# Substitutions in a minibinder against ComK

The target was competence protein ComK from Bacillaceae.

Target sequence: MGKNKELDYMINANTMLLKPVRHEKYGTLVYEKGCKFYTMFRPKDYIENACLEGGSSYTGRREAVLYSTTYRNKIPIPIFPEKSIIAFPTLSSSHFDCEWVFLLHVKGYKIVENVIEEPRTQVDFHDGQYEDVTISAYSFKEQMERASYCNFLFSRVNNHESYIKM

Starting binder: MTAQERAEAIVERIFEVNREATGYIPVEVFLIAALVKEGFYKFAAEAGQSYLRDHADDFSEEQRRELEELLRELDELEAER

Predicted complex (target, then binder):
Amino acid sequence: MGKNKELDYMINANTMLLKPVRHEKYGTLVYEKGCKFYTMFRPKDYIENACLEGGSSYTGRREAVLYSTTYRNKIPIPIFPEKSIIAFPTLSSSHFDCEWVFLLHVKGYKIVENVIEEPRTQVDFHDGQYEDVTISAYSFKEQMERASYCNFLFSRVNNHESYIKM
Amino acid sequence: MTAQERAEAIVERIFEVNREATGYIPVEVFLIAALVKEGFYKFAAEAGQSYLRDHADDFSEEQRRELEELLRELDELEAER
Repeated sequence: MGKNKELDYMINANTMLLKPVRHEKYGTLVYEKGCKFYTMFRPKDYIENACLEGGSSYTGRREAVLYSTTYRNKIPIPIFPEKSIIAFPTLSSSHFDCEWVFLLHVKGYKIVENVIEEPRTQVDFHDGQYEDVTISAYSFKEQMERASYCNFLFSRVNNHESYIKM
Repeated sequence: MTAQERAEAIVERIFEVNREATGYIPVEVFLIAALVKEGFYKFAAEAGQSYLRDHADDFSEEQRRELEELLRELDELEAER
């Protein structure tokens, strides 16, 4: 036995958004560059599995971000930082409605007007796709800044070029 | 006006120039904003200068000149703290 959990999807360079869905069969609507599709597990299951594929647990990566920053909630997660694959949550990562947004795929965002219940933001991706996420535009901007900083910190720490020059 | 308030105003103008030039705000500009929030104005200016060098073709000469001045001003705020 050497596998953690066999999931029907692996986060990759084309992954743009993981959106939870309320469905008998499906748990996630996955947005990839050029397409979207349903998968059976929850967004966080895919995040955790991808972290392990990248060499350490979700909890360990979260702790590394807490250590290196002042951030204390909605922590961005460097999944494959050497490839600049960094995701950030829109809510508490334990919240059912939490979406996971992949930093480098975001082209823009704007306020969703006339929403009564909770703040929403429309995220536009470079491929022309868009979707609403459950977070205010102000907080979305903050998450973009925080994830960009994490990308800066963790991509440089894992710079194999510096290591090779020894 | 505090150094932090001035730095944040500089960042807001950098956002505006990038939006005008390309129609979006790239990750590198969000990094400048994050470094300013952390109080690392010199690192923010250096990140911005690197970004501008790599993406100069996205900007008009006037836009490049303004960005260079904004980044220089940001670097100078470090010494004032």

Every structure and outcome described here was computed, and none was measured.

## Y24→F, A33→K, F40→H

With Y24→F, A33→K and F40→H, the binder was expected to bind less tightly than the starting design. Binder K33 formed a salt bridge with target E145 but also approached target K141, whose positive charge may have offset the gain. Binder F24 kept target K107 and lost H126, while position 40 stayed peripheral.

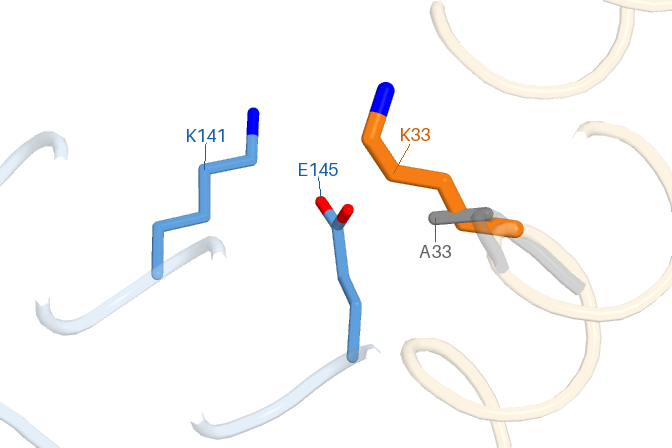
Binder A33→K beside target K141 and E145, with the old side chain gray, the new one orange and target residues blue. Here and below, any dashes link polar atoms that lie close in one sampled model; the discussion ignores those that don't recur across predictions.

## L31→M, A34→M, F40→I

When L31→M, A34→M and F40→I were made, predicted recognition deteriorated sharply. Binder L31 had rested against target S148, Y149 and F152, but M31 kept only F152, and binder M34 lost target E145. The binder shifted, bringing its I40 and F43 against target Y163. The longer methionines may have unseated helix 2.

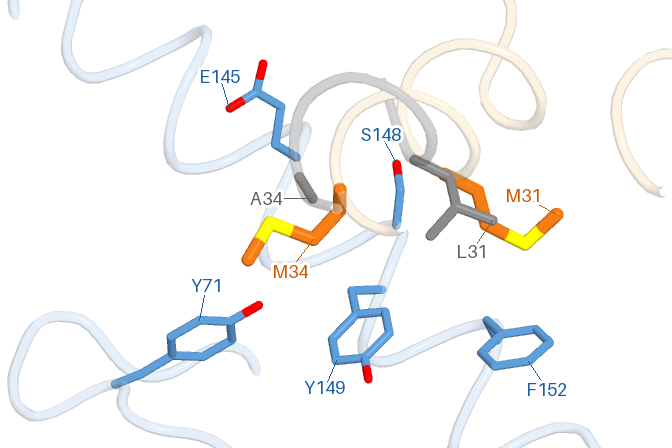
Binder A34→M and L31→M with target E145, S148, Y149 and F152.

## F30→L, A33→I, A34→I

The computed verdict on F30→L, A33→I and A34→I was greatly reduced binding. Binder L30 still met target M144 and E145, but the binder moved, separating its V27 from target L104 and its L31 from target Y149. Branched side chains at 33 and 34, or the missing ring at 30, could have been responsible.

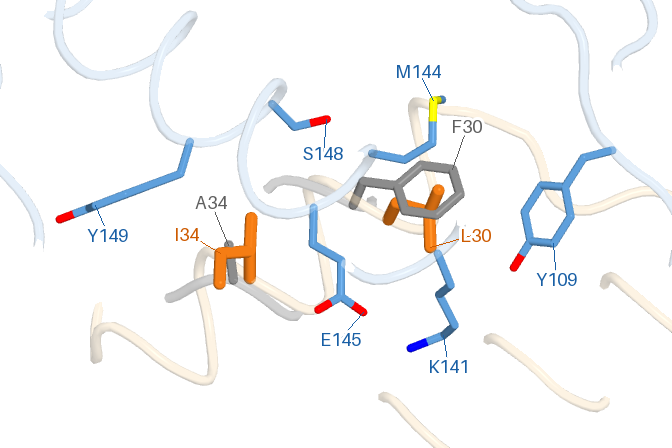
Binder F30→L and A34→I with target K141, M144, E145 and Y149.

## F30→W, L31→Y, F40→I

The F30→W, L31→Y, F40→I mutant was predicted to bind less tightly than the starting design. Binder W30 extended its reach to target Y109 and K141. Binder Y31 kept target F152 but traded S148 and Y149 for Y163, suggesting that a ring fitted this spot less well than leucine.

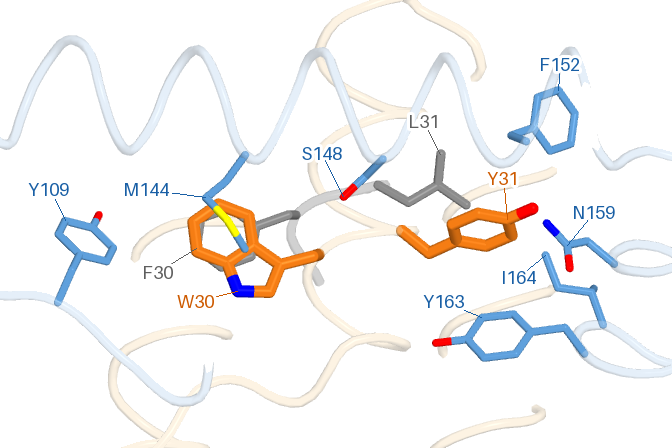
Binder F30→W and L31→Y with target Y109, M144, F152 and Y163.

## V27→I, A33→K, K37→R

With V27→I, A33→K and K37→R, much weaker binding was expected. Binder I27 still lay against target L103 and L104, and binder R37 preserved the salt bridge to target E145. Binder K33 again paired with target E145 near K141, while binder A34 lost its contact with that glutamate. These modest changes did not explain so large a drop.

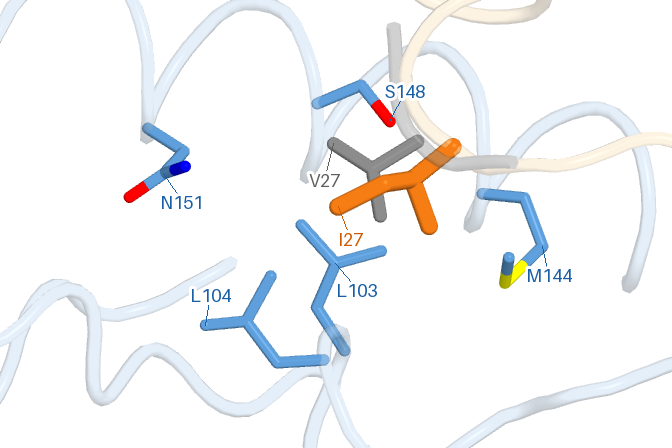
Binder V27→I beside target L103 and L104.

## A33→G, A34→G, A47→V

Once A33→G, A34→G and A47→V were made, predicted recognition improved, and this mutant became the best design so far. The glycines only grazed the target where the alanines had packed, and binder V47 made no lasting contact. Binder F15 gained target E145 and binder E38 hydrogen-bonded to target T70, although binder Y24 drew away from target K107 and H126. Removing two methyl groups may have let neighbouring side chains settle better, but no substitution was tested alone.

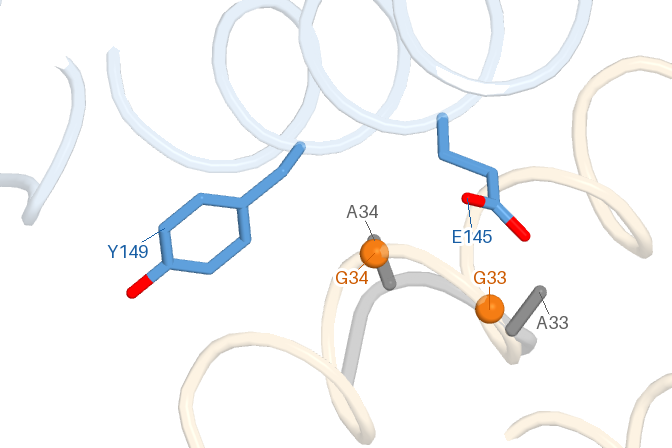
Binder A33→G and A34→G with target E145 and Y149.

## F30→L, G33→N, E38→Y

The modelled verdict on F30→L, G33→N and E38→Y was far poorer binding than for the new best design. Binder F30 had covered target Y109, M144 and E145, and binder E38 had engaged target T69, T70 and Y149. The mutant could not be placed reliably, so the fate of those contacts was unknown.

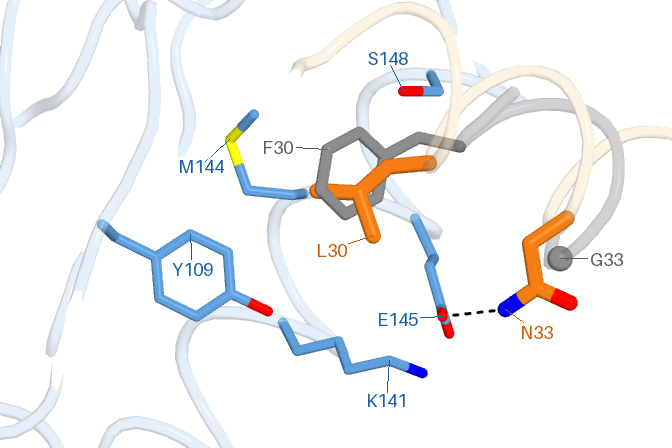
Binder F30→L and G33→N with target Y109, M144 and E145.

## Y24→W, G33→R, E38→Y

The Y24→W, G33→R, E38→Y mutant was predicted to bind much less tightly than the best design so far. Binder W24 regained target K107 and H126, while binder Y38 kept the hydrogen bond to target T70 but lost T69. Binder R33 paired with target E145 near the like-charged K141, and perhaps disturbed its neighbours: binder F15 lost target E145, and binder K37 lost target E142.

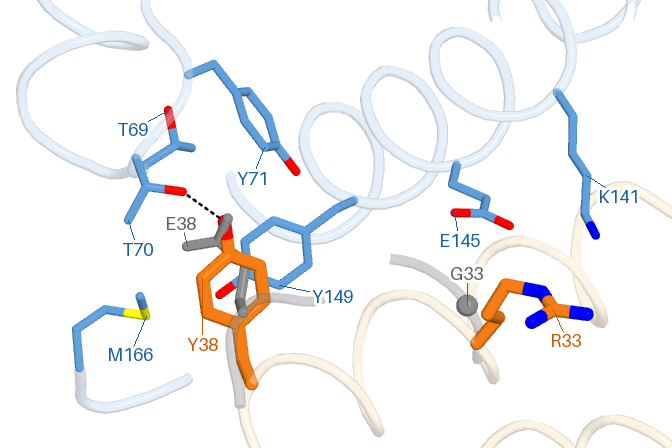
Binder E38→Y and G33→R with target T69, T70, K141 and E145.

## E12→D, Y24→R, F30→I

With E12→D, Y24→R and F30→I, the binder was expected to bind far less tightly. Its shorter D12 lost the salt bridge to target K141. In a shifted pose, binder R24 paired with target D124, and binder I25 and V27 made backbone hydrogen bonds to target Y109 and K107. These apparently failed to compensate for the losses, which included V27 leaving target L103 and L104.

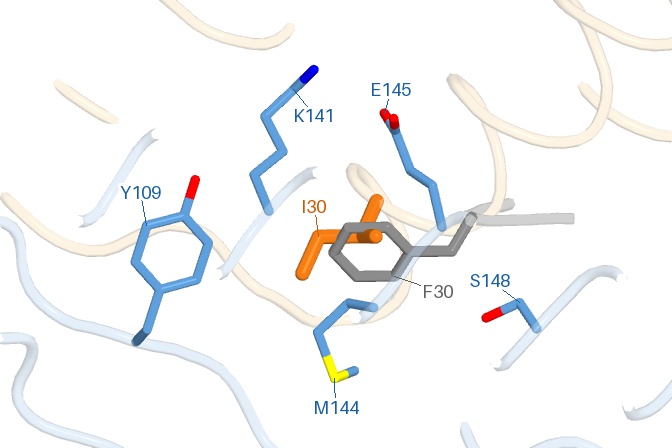
Binder F30→I with target Y109, M144 and E145.

## F15→N, V27→R, K37→G

After F15→N, V27→R and K37→G, predicted recognition continued essentially unaltered, and the substitutions were not kept. Binder N15 only brushed target K141 and E145, and binder G37 gave up salt bridges to target E142 and E145. Binder R27 still lay against target L103 and L104, presumably through its aliphatic stem. The lost contacts were either dispensable or offset by the arginine.

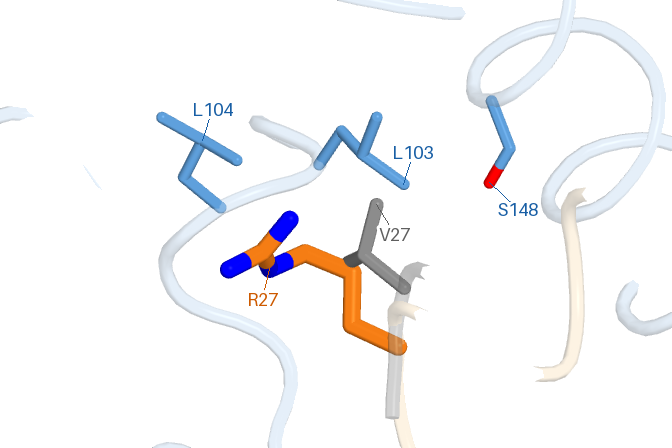
Binder V27→R with target L103, L104 and S148.

## Y24→K, F30→D, G33→Q

The computed verdict on Y24→K, F30→D and G33→Q was severely reduced binding. No trustworthy pose emerged, leaving any explanation tentative. Aspartate at binder position 30 would have replaced a ring against target M144 with a negative charge near target E145.

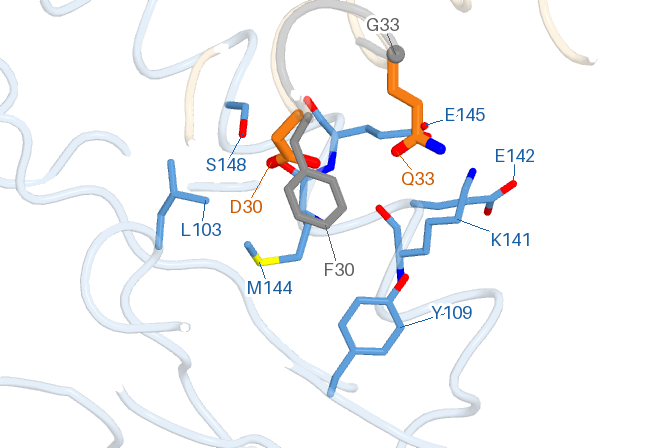
Binder F30→D and G33→Q, laid onto the earlier design's pose, with target Y109, M144 and E145.

## E28→P, F30→Y, F43→I

The E28→P, F30→Y, F43→I mutant was predicted to bind more tightly and became the best design so far. Binder Y30 kept target M144 and E145 but no longer reached Y109, and binder position 43 moved from target F152 to M166. Binder P28 had no stable target contact, though proline may have steadied the beginning of helix 2. The contacts did not single out a cause.

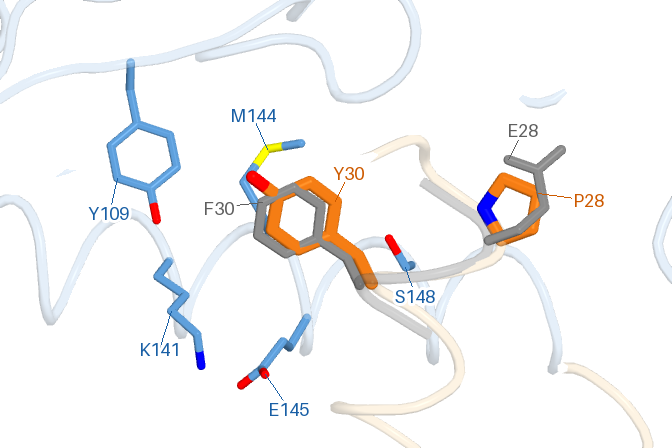
Binder F30→Y and E28→P with target Y109, M144 and E145.

## L35→F, K37→H, E38→R

With L35→F, K37→H and E38→R added to that design, much weaker binding was expected. Binder F35 gained target F152, but binder H37 lost the salt bridges to target E142 and E145. Binder R38 kept only target Y149, giving up T69 and the hydrogen bonds to T70. Releasing both sets of polar contacts together may have outweighed the extra packing.

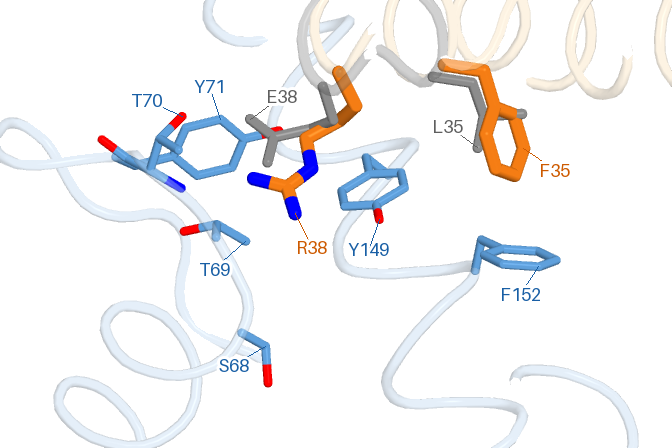
Binder E38→R and L35→F with target T69, T70, Y149 and F152.

## F15→W, Y24→N, Y30→F

When F15→W, Y24→N and Y30→F were made, predicted recognition deteriorated greatly. Binder W15 and F30 both pressed on target Y109 and K141, binder N24 met target K107, and binder E12 lost its salt bridge to target K141. The bulky tryptophan may have crowded that lysine.

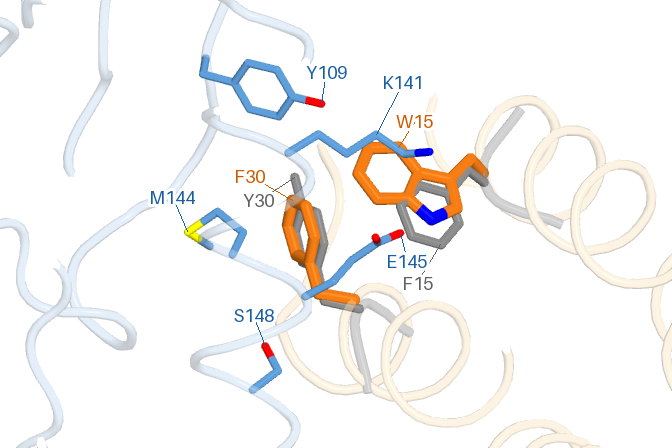
Binder Y30→F and F15→W with target Y109, K141, M144 and E145.

## Y30→F, E38→M, E46→D

The modelled verdict on Y30→F, E38→M and E46→D was roughly unchanged binding, and the mutant was not carried forward. Binder M38 lay along target T69, T70, Y71 and Y149, perhaps replacing hydrogen bonds with packing, while binder D46 lost a marginal contact with target S162. Binder F30 made the same contacts as in the preceding mutant, suggesting that the drop there owed more to W15 or N24.

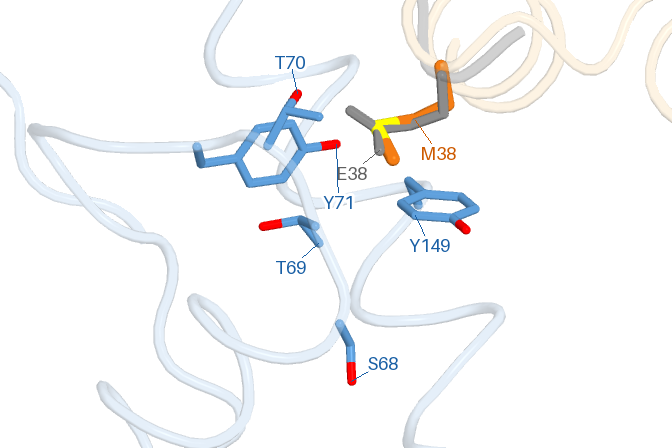
Binder E38→M with target T69, T70, Y71 and Y149.

## A33→G, A34→G and A47→V with E28→P, F30→Y and F43→I

The best design overall carried these six substitutions. It was predicted to bind better than the starting design, with a confidently modelled interface.

Final binder: MTAQERAEAIVERIFEVNREATGYIPVPVYLIGGLVKEGFYKIAAEVGQSYLRDHADDFSEEQRRELEELLRELDELEAER

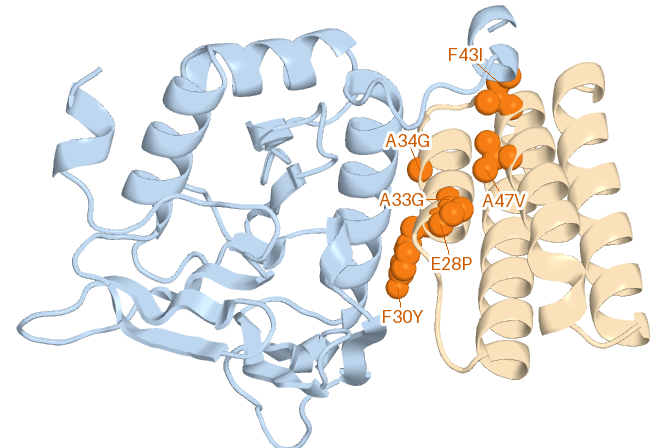
The final complex, with the target pale blue, the binder pale orange and side chains that differ from the start as orange spheres.

The predictions favored a binder whose helix 2 lay against the target helix spanning K141 to F152. That meant tyrosine or phenylalanine at binder position 30 against target M144 and E145, leucines at binder 31 and 35 around target Y149, and minimal side chains at binder 33 and 34. Binder position 38 suited a flexible residue, glutamate or methionine, reaching target T69 and T70. The better designs also kept binder E12 paired with target K141 and an aliphatic surface at binder 27 against target L103 and L104. Binder F15 and K37 appeared replaceable, at least alongside R27.

The predictions disfavored mutants with non-aromatic residues at binder position 30, anything larger than alanine at 33 or 34, methionine or tyrosine at 31, and tyrosine or arginine at 38. A new salt bridge from binder 33 to target E145 never accompanied an improvement. Because every mutant combined three substitutions, these preferences remained inferences from recurring patterns.